# Reshaping a minibinder against an HPt domain

The starting design is a 90-residue helical minibinder that rests its first and third helices against the target, an HPt domain-containing protein from unclassified Elusimicrobiota.

Target: MDIAEKVLIQPDPEIRHLVDGYLENVRRDLGAVGRGLEAGDLQKARSVGHILKGTGASFDCGEITRLGGLLEEAAKSGDVAAARDRVQELAAYVLRIEVAPS

Starting design: SDELEEKLKEKYREFMEAASNNPDSPADLKELAKELLEVAKEVLKESGDEKVKKLAKKILKRIKKFMEDHGYPFPDADIEELEALIKKLQ

Modelled complex:
Amino acid sequence: MDIAEKVLIQPDPEIRHLVDGYLENVRRDLGAVGRGLEAGDLQKARSVGHILKGTGASFDCGEITRLGGLLEEAAKSGDVAAARDRVQELAAYVLRIEVAPS
Amino acid sequence: SDELEEKLKEKYREFMEAASNNPDSPADLKELAKELLEVAKEVLKESGDEKVKKLAKKILKRIKKFMEDHGYPFPDADIEELEALIKKLQ
């Protein structure tokens, strides 16, 4: 995979300055989910997945919405391996995000 | 007016900042959504500026989608009020 495969997002101009903080929150929360999954704890995965599902599209990060929903579903079904896969996919996606020039 | 436009933008930013955080409770989001609805009502009643009305419509559609997708429950009355405002701004 080409590491230069960037994802350009165009959030509303009014909230553009919030994107970096939002993505930092996502990275922090994914870290917490990963640590919980190592202990077999799916509670954080469920709650973070739910929030990501509800917030991603608002920042033009539709893949965060999609993967967040899948993370929530994996947590609800007790599927630690699927939840771990979704965390890895989310982390990789977040790394590729760039805000399009204004 | 420019004041209504800036107030609308300010409330949108406040809502989105709260939504971007990972709060333990959606109470702040509900309060901010109600404040934003009140500014949108002022825009509908007082602004003759179609640009400001269009911005209000865009923002309300964003908040509606958030409420539909979000894991925190919003009261049906708030959703119904939001939908009615979007319709009036069309």

Helix 1 runs from the target's loop at Asp12, Glu14 and Ile15 across Leu18, Tyr22 and Phe59. Helix 3 forms salt bridges with that loop and covers target Gly54 and Thr55.

All structures and changes in binding here are computed, not measured. Each trial mutates the binder and is compared with the reference, the best design so far.

## Trial 1: Tyr12→Ile and Lys58→Glu

Tyr12 hydrogen-bonds to target Asp12 and lies against Glu14 and Ile15, while Lys58 forms salt bridges with both acids. Is this pair good or bad for predicted binding?

Result: Very bad. No reliable pose emerges. Isoleucine lacks the hydroxyl, and glutamate probably repels the acidic loop.

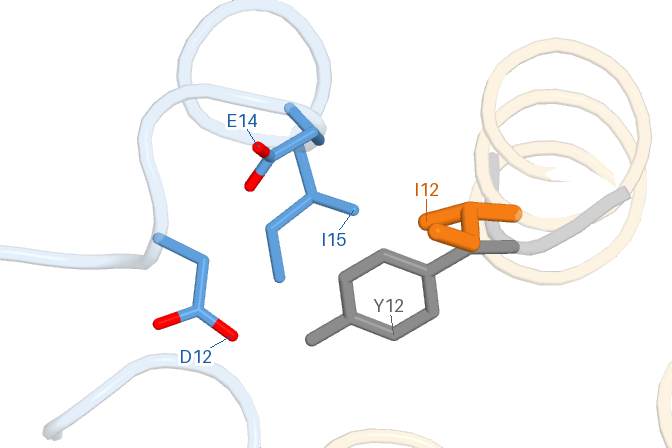
Tyr12→Ile overlaid on the reference pose by target Asp12, Glu14 and Ile15, with old side chains gray, new ones orange and target residues blue. The close-ups each come from a single predicted structure, whose polar contacts are dashed; only those that persist from model to model count as bonds in the text.

## Trial 2: Arg13→Lys and Phe66→His

Arg13 contacts target Glu14 and His17; Phe66 covers Gly54 and Thr55. Would these mutations tighten or loosen the modelled grip?

Result: Loosen it. The pose becomes uncertain. Lysine keeps the charge but has less reach, and histidine may be too polar here.

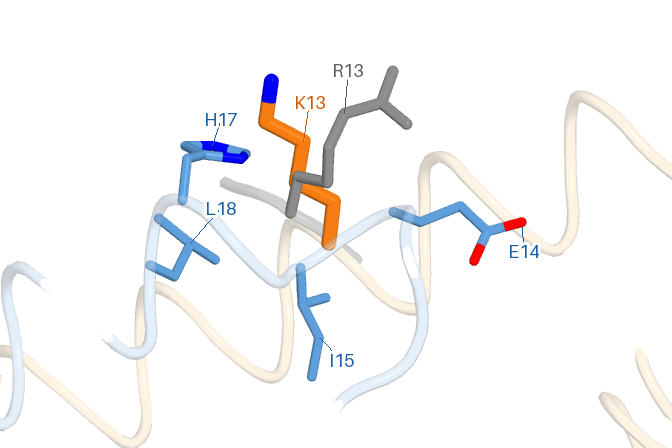
Arg13→Lys near target Glu14 and His17.

## Trial 3: Arg13→Asn and Met16→His

Arg13 leans on target Glu14 and His17, and Met16 on Ile15, Ser58 and Phe59. Does this pair reduce predicted binding?

Result: Yes, it reduces it, leaving no dependable pose. Histidine may suit that largely hydrophobic patch poorly, and asparagine gives up length and charge.

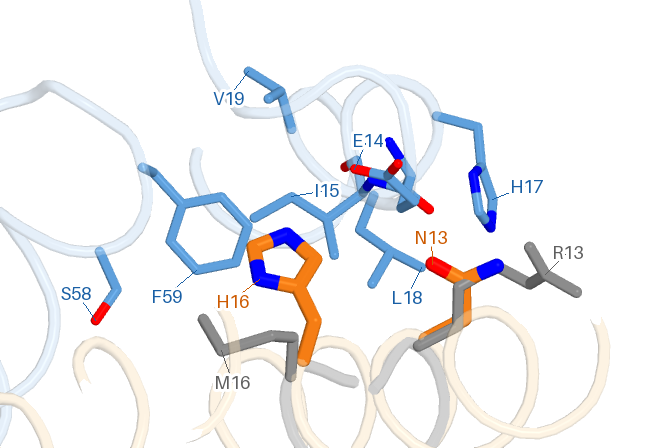
Arg13→Asn and Met16→His overlaid on the reference pose near target Glu14, Ile15 and Phe59.

## Trial 4: Lys9→Arg and Ala19→Glu

Lys9 rests against target Glu14; Ala19 just grazes Thr55. Would this variant be a stronger or weaker candidate?

Result: Weaker, the prediction suggests, and its placement is unclear. The first mutation is conservative, so suspicion falls on the new charge near target Thr55.

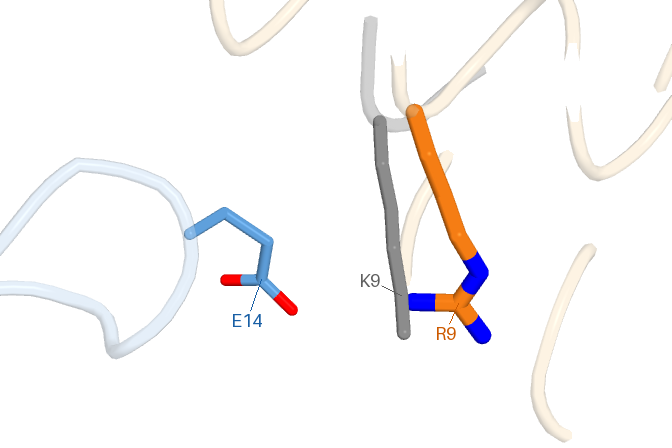
Lys9→Arg overlaid on the reference pose beside target Glu14.

## Trial 5: Lys9→Leu and Asn21→Phe

Lys9 touches target Glu14, and Asn21 hydrogen-bonds to Asn25. Good or bad for modelled binding?

Result: Bad. The binder finds no convincing position, perhaps because both polar target residues now face hydrophobic partners.

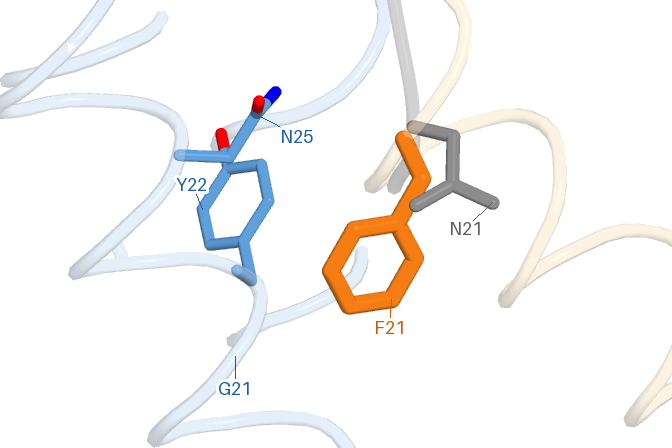
Asn21→Phe near target Tyr22 and Asn25.

## Trial 6: Glu17→Gln and Phe66→Arg

Glu17 lies against target Leu18, and Phe66 against Gly54 and Thr55. Would this pair tighten or loosen the predicted grip?

Result: Loosen it, with the pose left in doubt. Arginine may be a poor cover for this uncharged surface, though glutamine could share the blame.

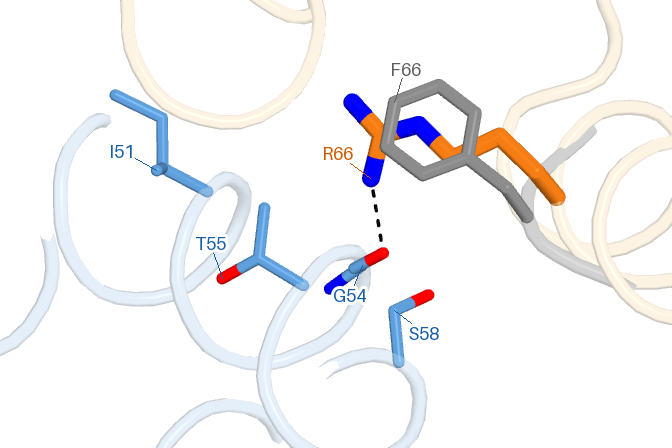
Phe66→Arg near target Gly54 and Thr55.

## Trial 7: Ala19→Leu and Asn22→Leu

Ala19 only brushes target Thr55, and Asn22, in the loop after helix 1, has no lasting contact. Does this pair reduce computed binding?

Result: No, it increases it greatly, and this variant becomes the reference. Leu19 settles against target Thr55 and Leu22 against Ile51, probably burying previously underused surface. Target Glu14 trades its salt bridge with binder Lys58 for one with Lys9, and binder Phe66 eases off target Gly54.

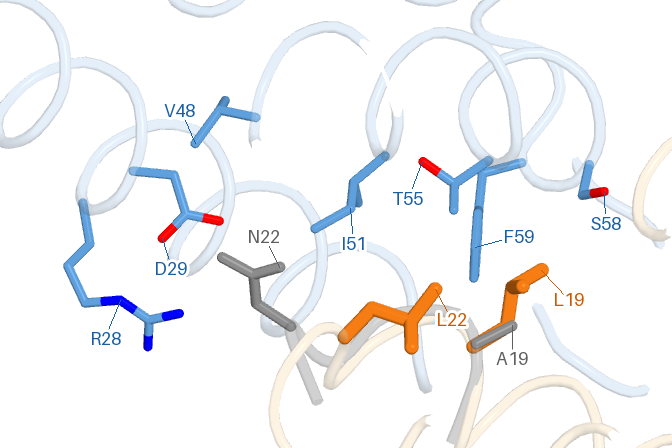
Ala19→Leu and Asn22→Leu near target Ile51, Thr55 and Phe59.

## Trial 8: Leu19→Ser and Phe66→Leu

Leu19 presses on target Thr55, while Phe66 now only skims Gly54. Is this variant a stronger or weaker candidate?

Result: Much weaker, by prediction. Leu66 reaches target Thr55, but Ser19 hardly does. Binder Met16 also loses target Ser58, and His70 loses Gly54. Leucine at 66 apparently cannot replace the bulk removed at 19.

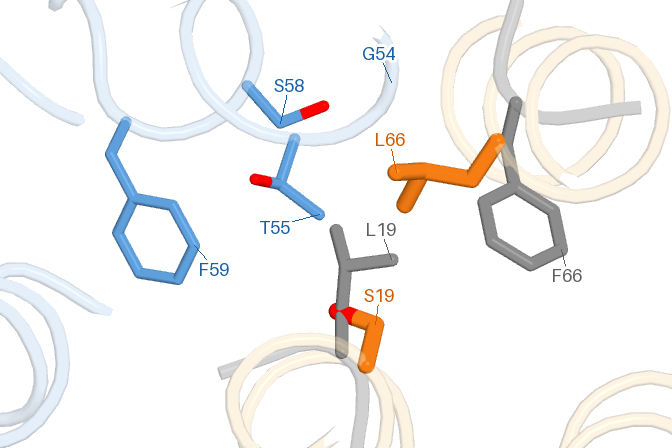
Leu19→Ser and Phe66→Leu around target Gly54 and Thr55.

## Trial 9: Tyr12→Leu and Leu19→Lys

Tyr12 holds the target's Asp12 loop, and Leu19 covers Thr55. Good or bad for predicted binding?

Result: Very bad. No trustworthy pose remains. Leucine cannot supply tyrosine's hydrogen bond, and lysine brings charge to a seemingly hydrophobic contact.

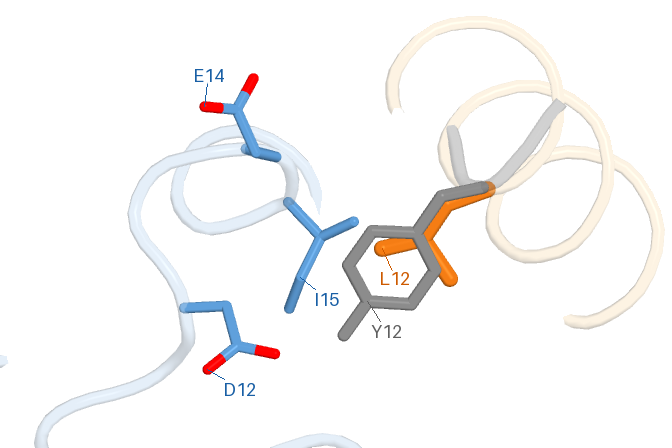
Tyr12→Leu overlaid on the reference pose by target Asp12, Glu14 and Ile15.

## Trial 10: Leu22→Arg and Pro23→Phe

Both loop residues sit against target Ile51. Would replacing them tighten or loosen the modelled grip?

Result: Loosen it. Phe23 contacts target Asp29 and Ile51, but Arg22 scarcely meets Ile51. The added ring seems not to repay the lost leucine contact.

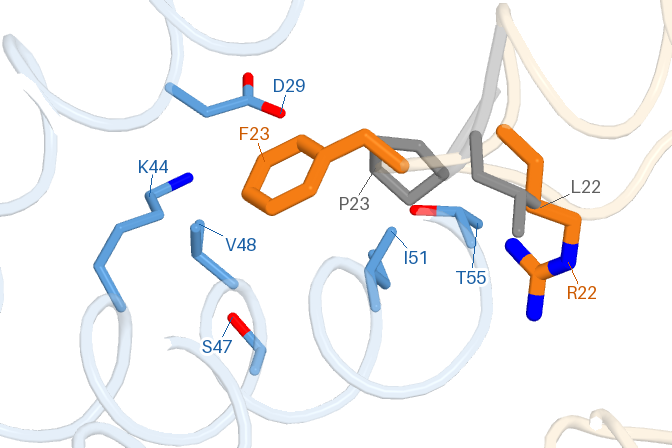
Leu22→Arg and Pro23→Phe near target Asp29 and Ile51.

## Trial 11: Tyr12→Pro and His70→Ser

Tyr12 bonds to target Asp12, and His70 rests on His50 and Gly54. Does this pair reduce predicted binding?

Result: Yes, sharply, and the pose is unresolved. Both rings are lost, and proline may also distort helix 1.

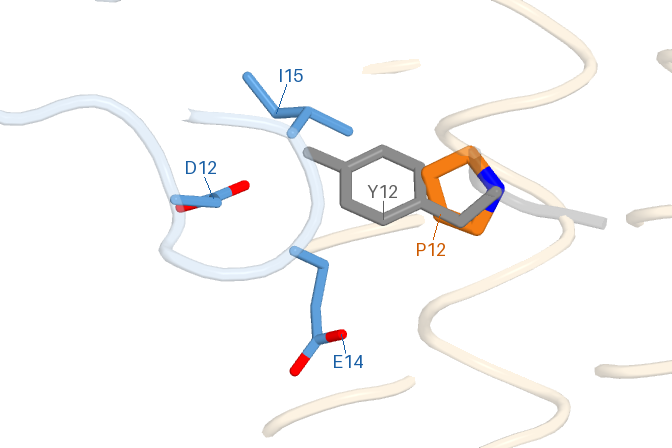
Tyr12→Pro overlaid on the reference pose by target Asp12, Glu14 and Ile15.

## Trial 12: Arg62→Lys and Asp69→Val

Arg62 forms a salt bridge with target Asp12 and touches Ser58. Asp69 contacts target Gly54 and makes a backbone hydrogen bond to His50. Is this variant a stronger or weaker candidate?

Result: Stronger, the prediction suggests, so it becomes the reference. Lys62 keeps its predecessor's contacts and adds a hydrogen bond to the backbone of target Ser58. Val69 likewise keeps its own and adds target Lys53. Either gain could be responsible.

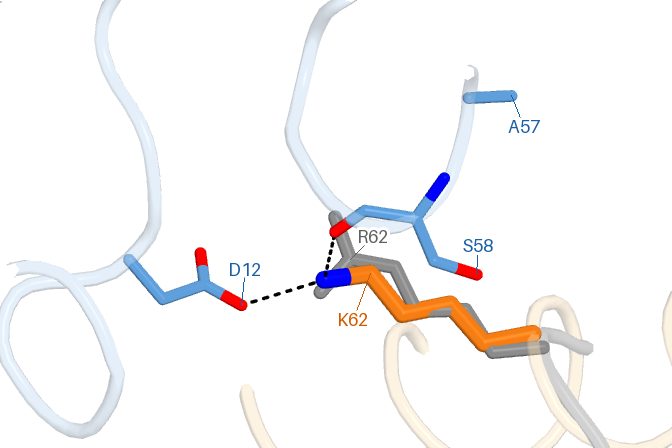
Arg62→Lys near target Asp12 and Ser58.

## Trial 13: Tyr12→Gln and Ser20→Ile

Tyr12 lies along the target's Asp12 loop. Ser20 nestles against target Tyr22 and Phe59, with a backbone hydrogen bond to Asn25. Good or bad for computed binding?

Result: Very bad, with no credible pose. Glutamine can hydrogen-bond but lacks tyrosine's flat face, and isoleucine may crowd the target's aromatic rings.

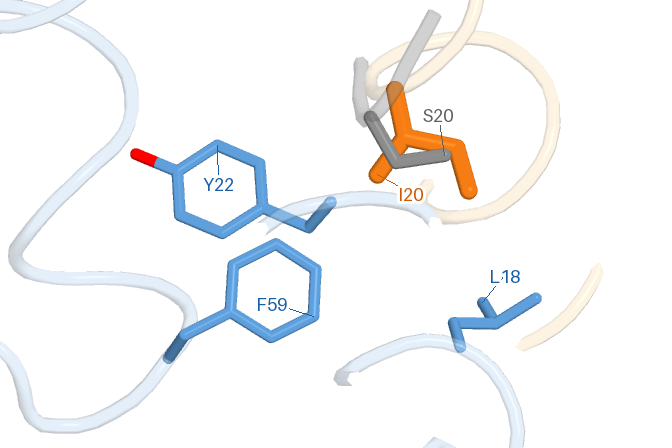
Ser20→Ile near target Leu18, Tyr22 and Phe59.

## Trial 14: Arg13→Met and Met16→Arg

Arg13 now forms a salt bridge with target Glu14 and touches His17. Met16 contacts target Ile15, Ser58 and Phe59. Would this swap tighten or loosen the predicted grip?

Result: Loosen it greatly. The binder cannot be placed reliably, plausibly because the charge moves from an acidic partner to a hydrophobic patch.

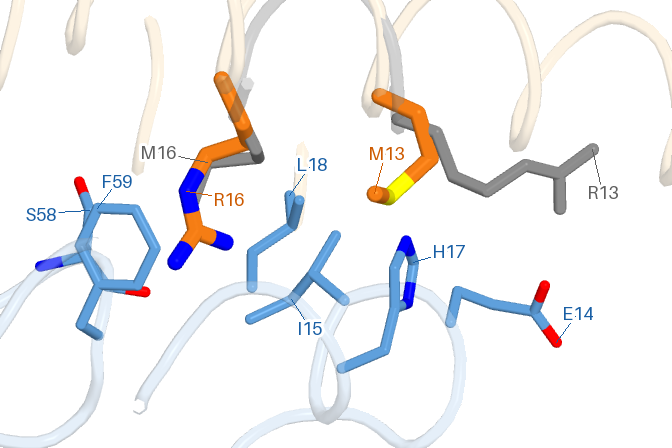
Arg13→Met and Met16→Arg overlaid on the reference pose near target Glu14, Ile15 and Phe59.

## Trial 15: Leu19→Ala and Asp24→Ser

Leu19 covers target Thr55, and Asp24 forms a salt bridge with Arg28. Does this pair reduce modelled binding?

Result: Yes, substantially. Ala19 makes only glancing contact, Ser24 has no stable partner, and binder Pro23 slips off target Ile51. Both shortened side chains probably contribute.

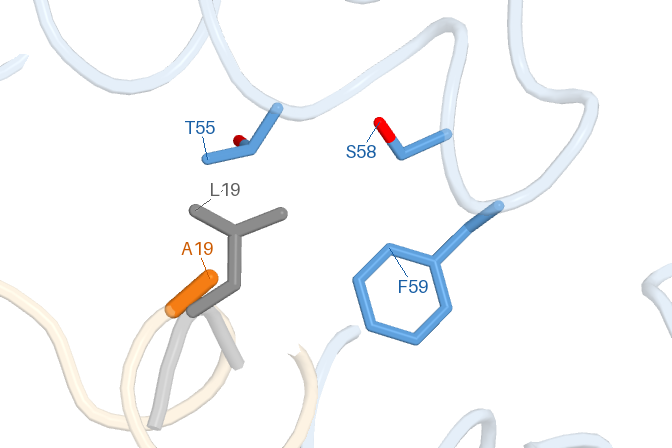
Leu19→Ala near target Thr55, Ser58 and Phe59.

## Trial 16: Arg13→Met and Leu22→Asp

Arg13 pairs with target Glu14 and touches His17; Leu22 rests on Ile51. Is this variant a stronger or weaker candidate?

Result: Far weaker, by prediction. Met13 keeps only target His17, and Asp22 disengages. Binder Asp24 moves onto target Ile51, while Asn21 loses its bond to Asn25. Losing both a salt bridge and a hydrophobic contact likely explains the drop.

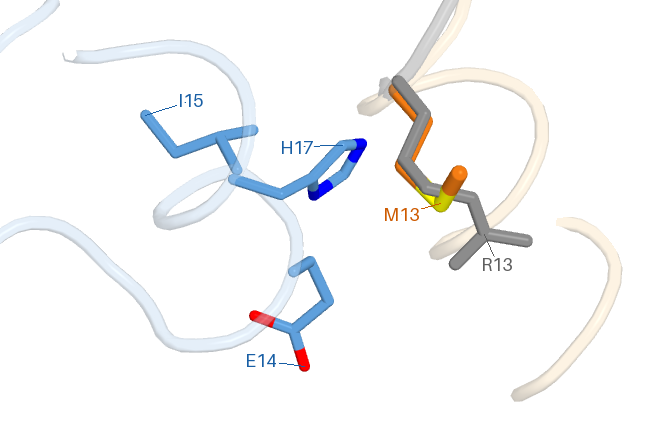
Arg13→Met near target Glu14 and His17.

## Trial 17: Met16→Ala and His70→Phe

Met16 contacts target Ile15, Ser58 and Phe59, while His70 now only brushes His50 and Gly54. Good or bad for predicted binding?

Result: Good, and this variant becomes the reference. Ala16 retains target Ile15 and Phe59, and Phe70 lies against His50, Ile51 and Gly54. Target Glu14 gains contact with binder Leu55 but loses its salt bridge with Lys9. The hydrophobic ring may drive the gain, though neither mutation is tested alone.

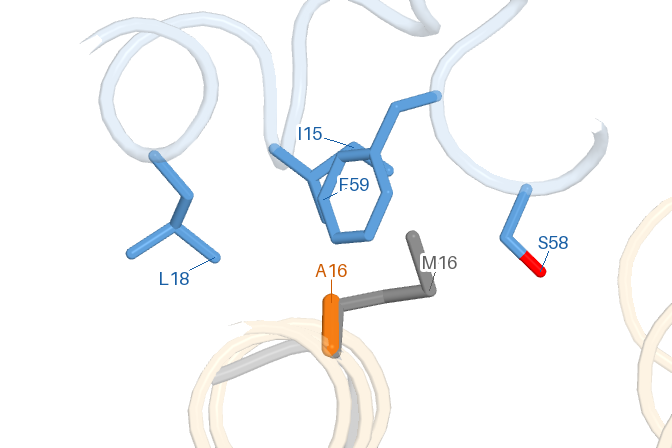
Met16→Ala near target Ile15, Ser58 and Phe59.

## What this target wants

The best design comes from trial 17 and carries Met16→Ala, Ala19→Leu, Asn22→Leu, Arg62→Lys, Asp69→Val and His70→Phe. It is predicted to bind far better than the start, with a confidently modelled interface.

Final design: SDELEEKLKEKYREFAEALSNLPDSPADLKELAKELLEVAKEVLKESGDEKVKKLAKKILKKIKKFMEVFGYPFPDADIEELEALIKKLQ

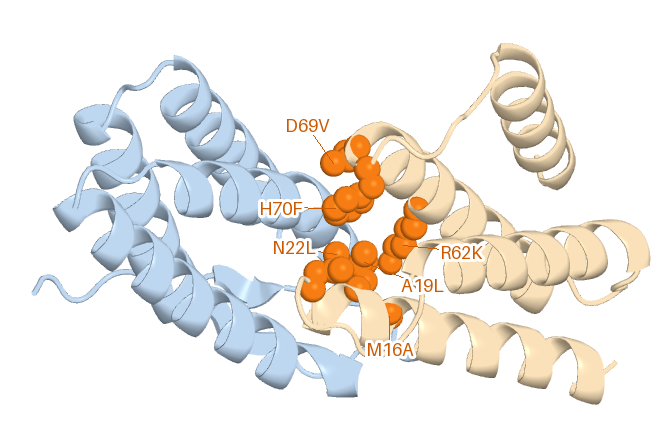
The final complex, with the target pale blue, the binder pale orange and side chains that differ from the start as orange spheres.

Because mutations come in pairs, individual preferences remain inferences. The predictions favor hydrophobic cover along the target helix from His50 to Thr55: leucines at binder positions 19 and 22, Pro23 beside them, and Val69 and Phe70 on helix 3. Facing target Ile15, Tyr22 and Phe59, they favor a nonpolar residue at 16, where alanine suffices, and the small Ser20.

At the target's acidic loop, they favor Tyr12, whose replacement always accompanies a large predicted loss, supported by positive side chains at 9, 13, 58 and 62. Binder Asn21 and Asp24 supply polar partners for target Asn25 and Arg28.

The predictions argue against charge at binder positions 16, 19 and 22, shrinking Leu19, placing an acid at 58, or replacing Tyr12, Arg13 or Phe66 with the residues tried here.